# Fitting an antibody to a patchwork of charges

How do you grip a surface where acids and bases sit side by side? This site, on a DUF2384 domain-containing protein from Nocardioides, mixes glutamates and arginines with an exposed valine and a pair of aromatic rings. A binder has to accommodate both signs of charge while covering the greasy parts.

The target, possibly one domain of the full protein: MAEQVGPDFYDERAMGEALGSDGEPLAPVEVRALREARKVLALPTADGYWVFPTWQVVDGAVLPGVAEVMAAFEGAPVWSVGLWMTTPDEQWHGRTPAEVLRSGDAETVVEAAADTAARWA

The starting antibody Fv: VH: EVQLVESGGVVVQPGGSLRLSCAASGFTFSDYVMSWVRQAPGKGLEWVSLIAPSGGNAYYADSVKGRFTISRDNSKNSLYLQMSSLRAEDTALYYCASLPLDPYYDDGDREFVWGKGTTVTVSS VL: DIQMTQSPSSLSASVGDRVTITCQASQVIGRYLNWYQQKPGKAPKLLIYDASKLYTGVPSRFSGSGSGTDFTFTISSLQPEDIATYYCQQSNFLPLTFGPGTKVDIK

A model of the two together, with the target as the first chain:
Amino acid sequence: MAEQVGPDFYDERAMGEALGSDGEPLAPVEVRALREARKVLALPTADGYWVFPTWQVVDGAVLPGVAEVMAAFEGAPVWSVGLWMTTPDEQWHGRTPAEVLRSGDAETVVEAAADTAARWA
Amino acid sequence: EVQLVESGGVVVQPGGSLRLSCAASGFTFSDYVMSWVRQAPGKGLEWVSLIAPSGGNAYYADSVKGRFTISRDNSKNSLYLQMSSLRAEDTALYYCASLPLDPYYDDGDREFVWGKGTTVTVSS
Amino acid sequence: DIQMTQSPSSLSASVGDRVTITCQASQVIGRYLNWYQQKPGKAPKLLIYDASKLYTGVPSRFSGSGSGTDFTFTISSLQPEDIATYYCQQSNFLPLTFGPGTKVDIK
């Protein structure tokens, strides 16, 4: 599960550094606020700490569409959302939702997330 | 030598406004997330607000959101709380504090201190 | 919001006794848990952070343990100067939340 959803993860400090600019990283508590606002994909460890797949950060910003996917999956287990985002899908010729987001086509991913979330309910 | 000194607490009427200040010394203030925490008479501790080291982002308890504004001036080593639309339930001793928030990075070299507090009384 | 509970709400013990206070979070908070001491008329002071780490200058008779939702704070040998209210506090979620406090007195 973690091998697919990652395989690389930031902890809260590293996520804040990845999102920071001009030598001003976000503090870990600010990253927790983004998690709570569902602006990023955040996954709990067994210890109750949080990790963040590195693929969602490009050029100091969260990939467009991540927040909308998180909103579509409100109430779903976050590891299930992580697996969904990293599972190859026939509708994108074997690309994952994360790969499609990185290619700049957030609309199709967000629509698919809404459809999937409705079926999981 | 590490100190936080709050000021500005007074008696104020309901609906009134008040600004609290906190002067920091003895540590690198601009490196810290800073919080306001309050304690109503005879009650426990309630977190009110915190602000990022740069001052760029601030967060509030629901009970004060929209009425209170936290700010900081790193050049003056100062933290502020602007309060408006004050209610009787805002009556409390208000503390300025640096709290441990980063369990992977926090260690004994960090300064986790509280001021002595300043009293706000909201009364007719 | 994360609700924090503490047990007991108050206790009385003799000098030299072992004192144990428990704290429970309404959901998993990992080790994002701090313990504070507040003496009458004084500001709180940090004793324990990260569930179990002793803050600089705090006597070794104070300790903390736990992870997840259940935490324990212990004074191995109660001293007269330990008369205070003790609070746990979580920082994994906003808003930050404190337990209701445990008042410790000497018999």

Every structure and every change in binding here comes from computation, not experiment. Numbering runs sequentially along each chain. Binder residues are labelled heavy or light, and the rest belong to the target. Each mutant is compared with the parent, the best design so far.

## CDR-H3 and the light-chain loops

We begin with heavy L101I + heavy Y105E + light R31L + light L94V. Both leucines rest on V29, and the heavy L101 backbone hydrogen-bonds to R32. Heavy Y105 grazes R13, while light R31 lies against Y49. The combination appears highly detrimental to predicted binding. No reliable pose emerges, and the blame cannot be assigned to any one mutation.

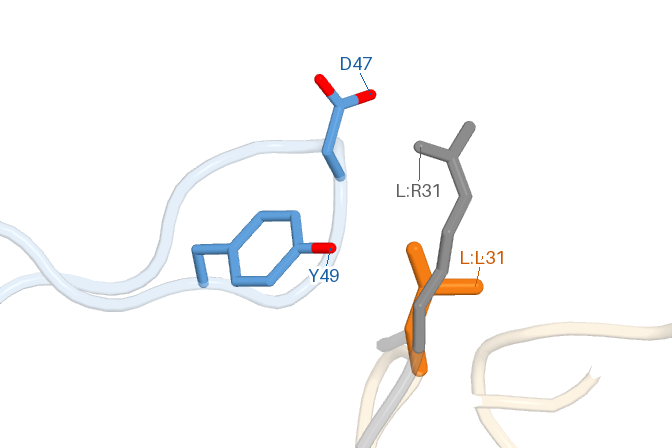
Light R31L beside D47 and Y49, with the old side chain gray, the new one orange and target residues blue. Only one of the repeated predictions is pictured each time, with dashes for its possible hydrogen bonds; only those that persist from model to model count as bonds in the text.

Heavy D102M replaces an aspartate that forms a salt bridge with R13 and leans on P28. Here's the takeaway: predicted binding deteriorates sharply. The complex is too uncertain to read new contacts from, but methionine cannot pair with arginine, so the missing charge is a likely cause.

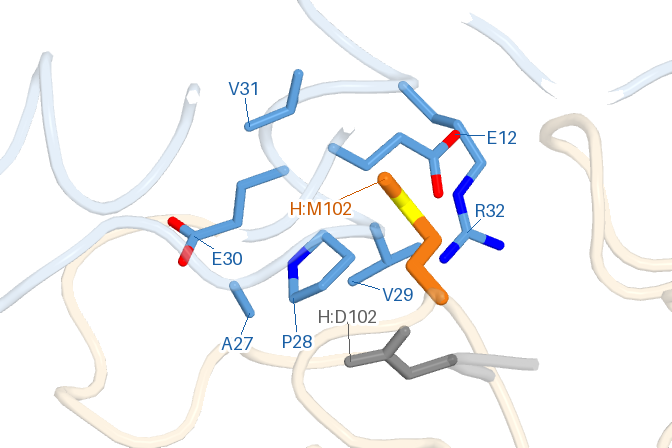
Heavy D102M, overlaid on the parent's pose, near target residues including E12, P28 and R32.

Light V28S changes a CDR-L1 residue with no consistent target contact. The model suggests this leaves the binder far less able to bind. Its placement becomes uncertain, which the contacts do not explain.

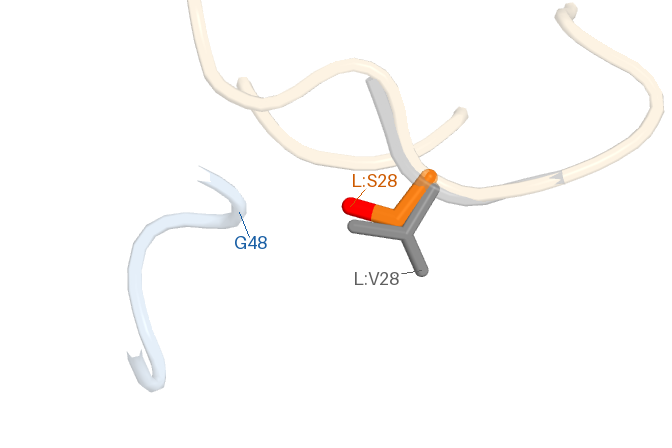
Light V28S near G48, overlaid on the parent's pose.

## The helix from E30 to E36

Heavy N57H alters a CDR-H2 asparagine that touches E30 and hydrogen-bonds to it. It appears very damaging to predicted binding, and no dependable pose results. Histidine can also donate a hydrogen bond, but its ring may be too bulky to do so here.

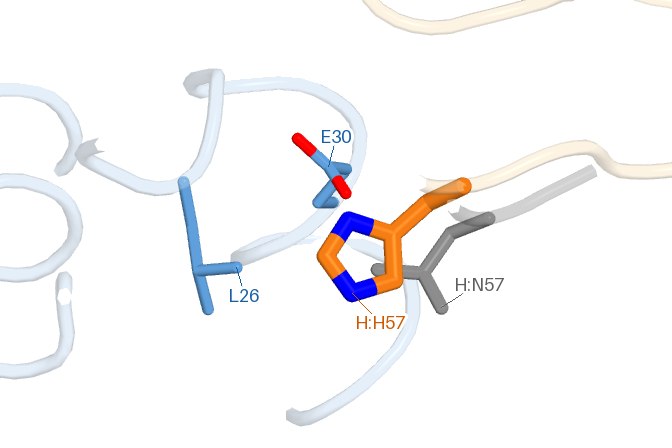
Heavy N57H with L26 and E30.

Next comes heavy Y105V + light R31V + light S91Q + light N92S. Besides the residues at R13 and Y49, this changes light S91, whose backbone bonds to R32, and light N92, which bonds to R35 through both backbone and side chain. The takeaway is a steep fall in computed binding. With no trustworthy pose, the individual effects remain tangled.

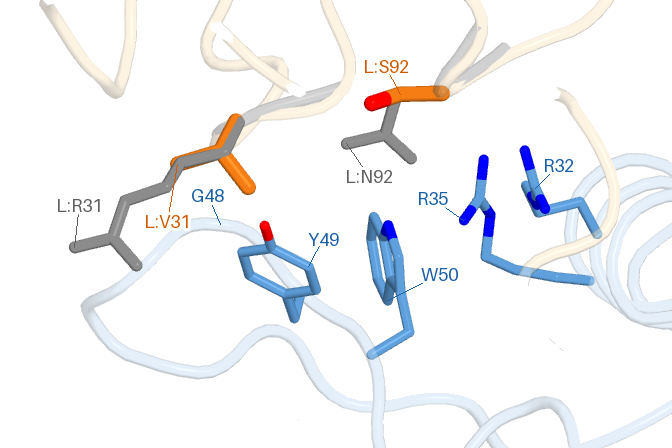
Light N92S and light R31V, overlaid on the parent's pose, with R32, R35, G48, Y49 and W50.

Light L94N puts an amide in place of a leucine that covers V29. This mutant is predicted to be much less able to bind. The asparagine leaves V29 and makes a backbone hydrogen bond to E36. The position may prefer a nonpolar side chain, though the contact change alone is a thin explanation for so large a drop.

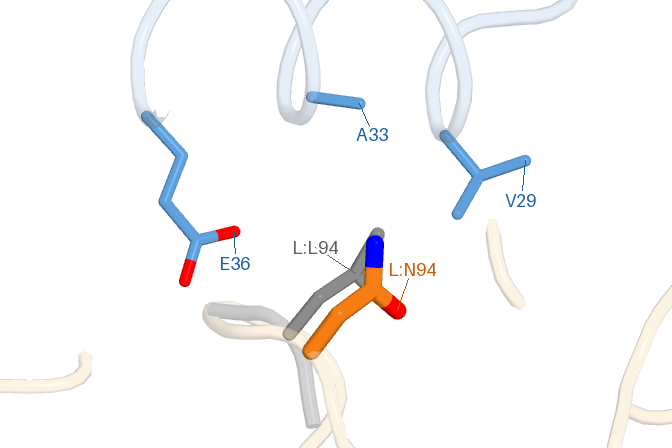
Light L94N with V29, A33 and E36.

Heavy D102F + light I29L + light S91R + light L94M changes the partners of R13, R32 and V29, along with light I29, which has no regular target contact. The set appears strongly detrimental to modelled binding, and the pose is unresolved. Losing the salt bridge and placing an arginine near R32 are both plausible liabilities, but neither is isolated here.

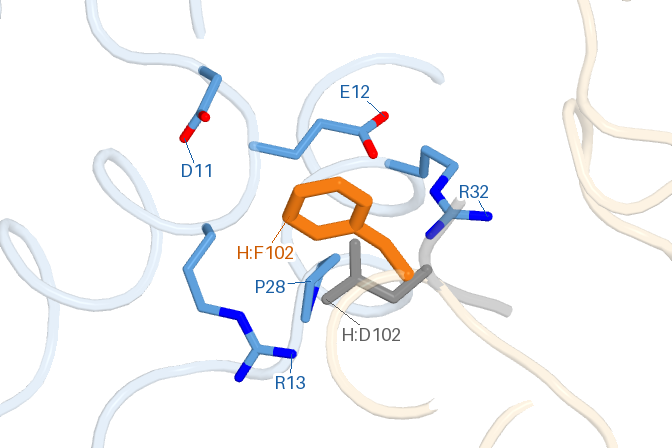
Heavy D102F, overlaid on the parent's pose, with D11, E12, R13, P28 and R32.

## The surroundings of V29 and Y49

In heavy A52S + heavy L101V + heavy P103S + light G30F, the original alanine and glycine only brush E30 and G48, respectively. The leucine contacts V29 and R32, and the proline sits against Y49. The upshot is that predicted binding deteriorates badly. No convincing pose is found. Trimming nonpolar contacts could contribute, as could replacing proline and glycine, which both influence loop shape.

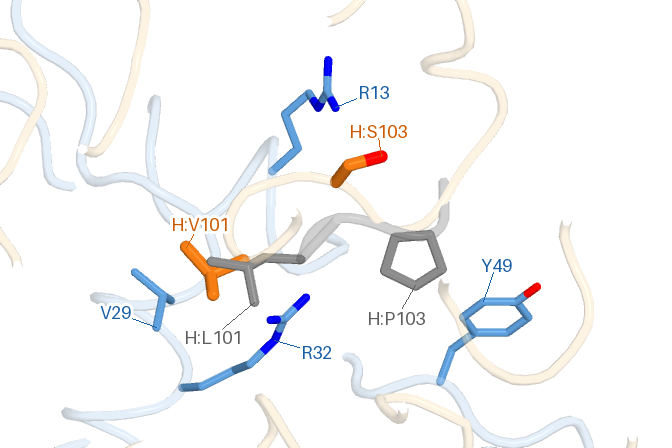
Heavy L101V and heavy P103S with R13, V29, R32 and Y49.

Heavy V33Q lengthens a CDR-H1 residue that just reaches A27. The mutant is expected to be far less able to bind, and it has no well-defined position on the target. A long polar side chain may fit poorly beside the nonpolar stretch from A27 to V29.

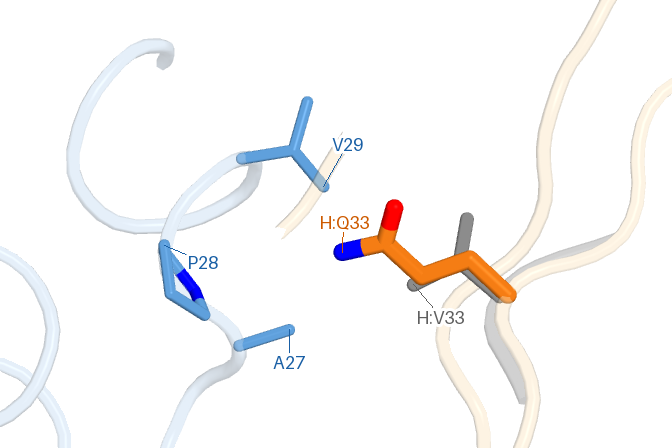
Heavy V33Q, overlaid on the parent's pose, with A27, P28 and V29.

Light D50E adds a methylene to the aspartate that hydrogen-bonds to Y49. It appears severely detrimental to predicted binding, leaving the pose in doubt. Since the charge is unchanged, reach and geometry probably matter here.

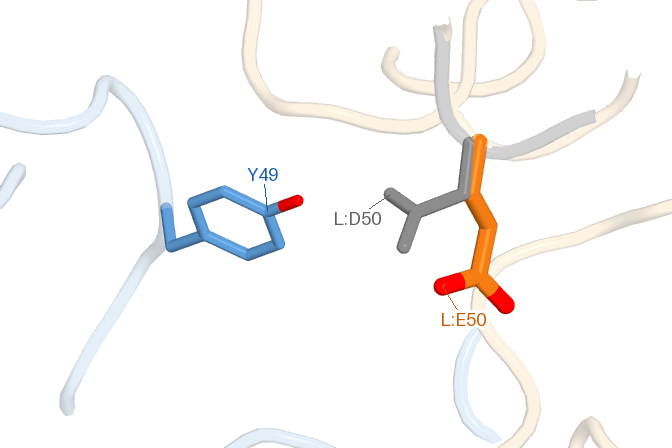
Light D50E beside Y49, overlaid on the parent's pose.

Heavy A52Y puts a large ring where alanine skims E30. Here's the takeaway: computed binding deteriorates. The tyrosine settles against A27, P28 and V29. Heavy Y59 also reaches V29, light V28 meets W50, and light N92 bonds to E36, but heavy N57 stops packing against E30. The ring may be nudging the binder into a poorer fit despite the added contacts.

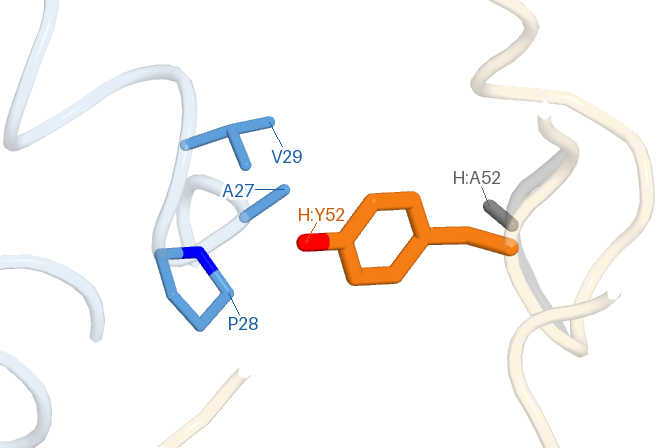
Heavy A52Y with A27, P28 and V29, the parent overlaid on the new pose.

## Polar partners for E30 and R32

Heavy N57T revisits the asparagine that touches and bonds to E30. This mutant is predicted to be better able to bind, and it becomes the parent. Threonine keeps the hydrogen bond with less packing against E30, while light N92 now touches W50. Taken with the histidine result, this suggests that E30 suits a compact donor.

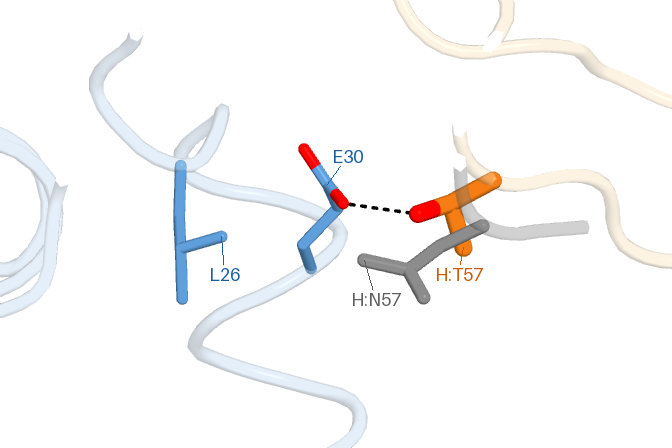
Heavy N57T with L26 and E30.

Light S91D places an acid at the position whose backbone bonds to R32. It appears beneficial to predicted binding and is carried forward. The backbone bond remains, and light N92 trades packing on W50 for a hydrogen bond to it. A negative charge near R32 may help, although no salt bridge is seen in this model.

Meanwhile, heavy Y104 loses a backbone bond to R13 and light L94 leaves V29. That leucine's contact with V29 therefore seems dispensable, so its loss is unlikely to be the whole story of light L94N.

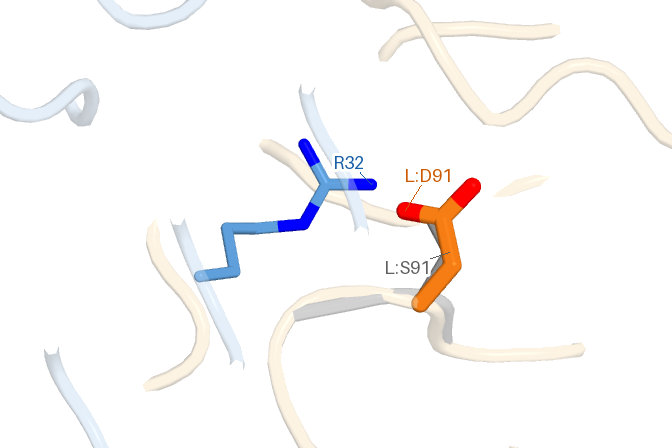
Light S91D beside R32.

## The Y49–W50 strand and its neighbours

Light Y32F removes the hydroxyl from a tyrosine that hydrogen-bonds to E12 and nestles against E12, R32, Y49 and W50. The takeaway is a large loss of predicted binding. Phenylalanine keeps R32, Y49 and W50 but lets go of E12, and heavy P103 slips off Y49. Light D91 gains a salt bridge with R32, which does not compensate. The hydroxyl probably anchors this part of the interface.

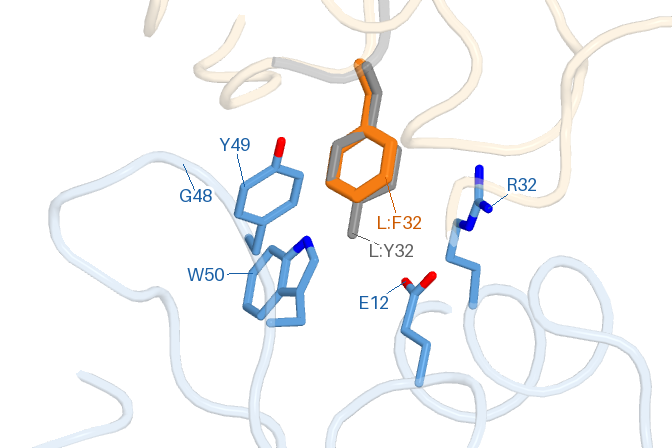
Light Y32F with E12, R32, G48, Y49 and W50.

Heavy P103V replaces the proline lying against Y49. The model leaves this mutant less able to bind. Valine only grazes E12 and R32, while light R31 gains packing on G48 and light D91 again pairs with R32. Proline likely supplies both a flat face for Y49 and a constraint on CDR-H3.

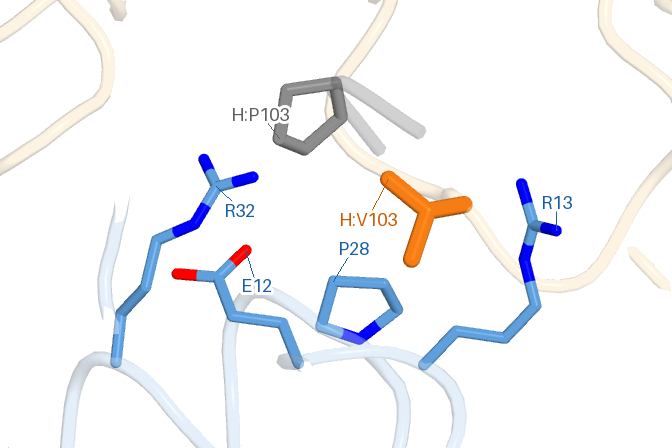
Heavy P103V with E12, R13, P28 and R32, the parent overlaid on the new pose.

Heavy L101V + light G30F + light R31Y + light Y32S changes the leucine at V29 and R32, the glycine near G48, and the tyrosine spanning E12, R32, Y49 and W50. It also replaces light R31, which in this parent touches D47 and Y49, hydrogen-bonds to Y49, and pairs backbones with G48. The combination appears highly detrimental to computed binding. No credible pose remains. Losing the tyrosine is a reasonable suspect, but the other mutations may contribute too.

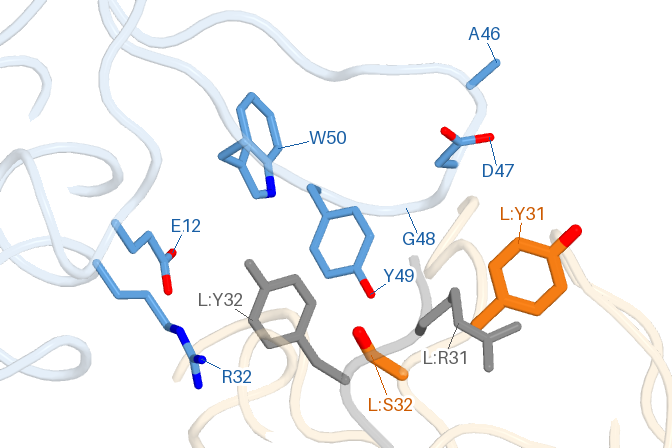
Light Y32S and light R31Y with E12, R32 and the stretch from A46 to W50.

Heavy R110Y + light K53R + light N92D + light F93Y begins with two positions that make no lasting target contact. Light N92 hydrogen-bonds to R35 and W50, and light F93 rests on E36. Here's the takeaway: predicted binding improves, making this the parent.

Light D92 keeps the backbone bond to R35 and the bond to W50, and now forms a salt bridge with R35. Light Y93 covers R35 as well as E36, and heavy Y104 regains its backbone bond to R13. Heavy Y110 and light R53 stay clear of the target. The new charge pair is an attractive explanation, but no mutant tests it alone.

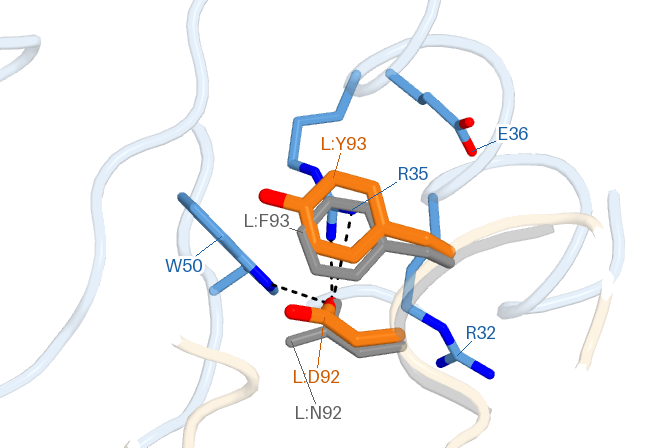
Light N92D and light F93Y with R32, R35, E36 and W50.

## What this target wants

The best design carries heavy N57T + heavy R110Y + light K53R + light S91D + light N92D + light F93Y. It has a confidently modelled interface and is predicted to bind far better than the starting antibody.

Its sequence: VH: EVQLVESGGVVVQPGGSLRLSCAASGFTFSDYVMSWVRQAPGKGLEWVSLIAPSGGTAYYADSVKGRFTISRDNSKNSLYLQMSSLRAEDTALYYCASLPLDPYYDDGDYEFVWGKGTTVTVSS VL: DIQMTQSPSSLSASVGDRVTITCQASQVIGRYLNWYQQKPGKAPKLLIYDASRLYTGVPSRFSGSGSGTDFTFTISSLQPEDIATYYCQQDDYLPLTFGPGTKVDIK

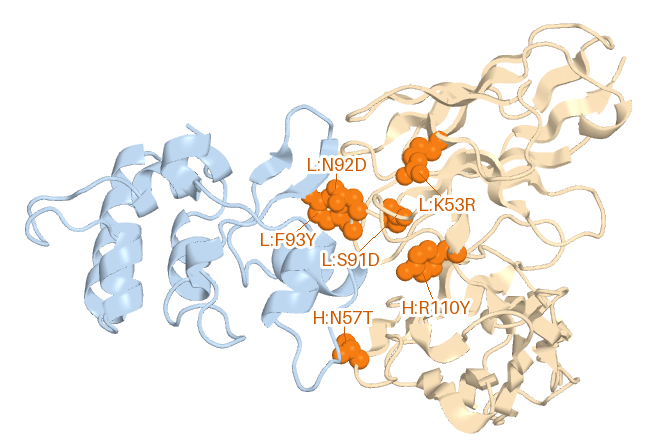
The final complex, with the target pale blue, the binder pale orange and side chains that differ from the start as orange spheres.

The predictions favor aspartates near the target's arginines: heavy D102 at R13, light D91 near R32 and, with less direct evidence, light D92 at R35. They favor well-fitted hydrogen-bond partners too, with compact heavy T57 at E30, the hydroxyl of light Y32 at E12, and short light D50 at Y49.

Nonpolar contacts complete the modelled interface. Heavy V33, heavy L50 and heavy L101 surround V29, while heavy P103 and light R31 flank Y49. Light Y32 reaches across both target aromatics, and light Y93 covers R35 and E36.

The predictions argue against bulky rings at heavy positions 52 and 57, and against removing the heavy D102 charge, the heavy P103 ring or the light Y32 hydroxyl. They also disfavor lengthening light D50 and the polar replacements tried at heavy V33, light V28 and light L94. At this site, even a conservative mutation or one that adds contacts can weaken predicted binding.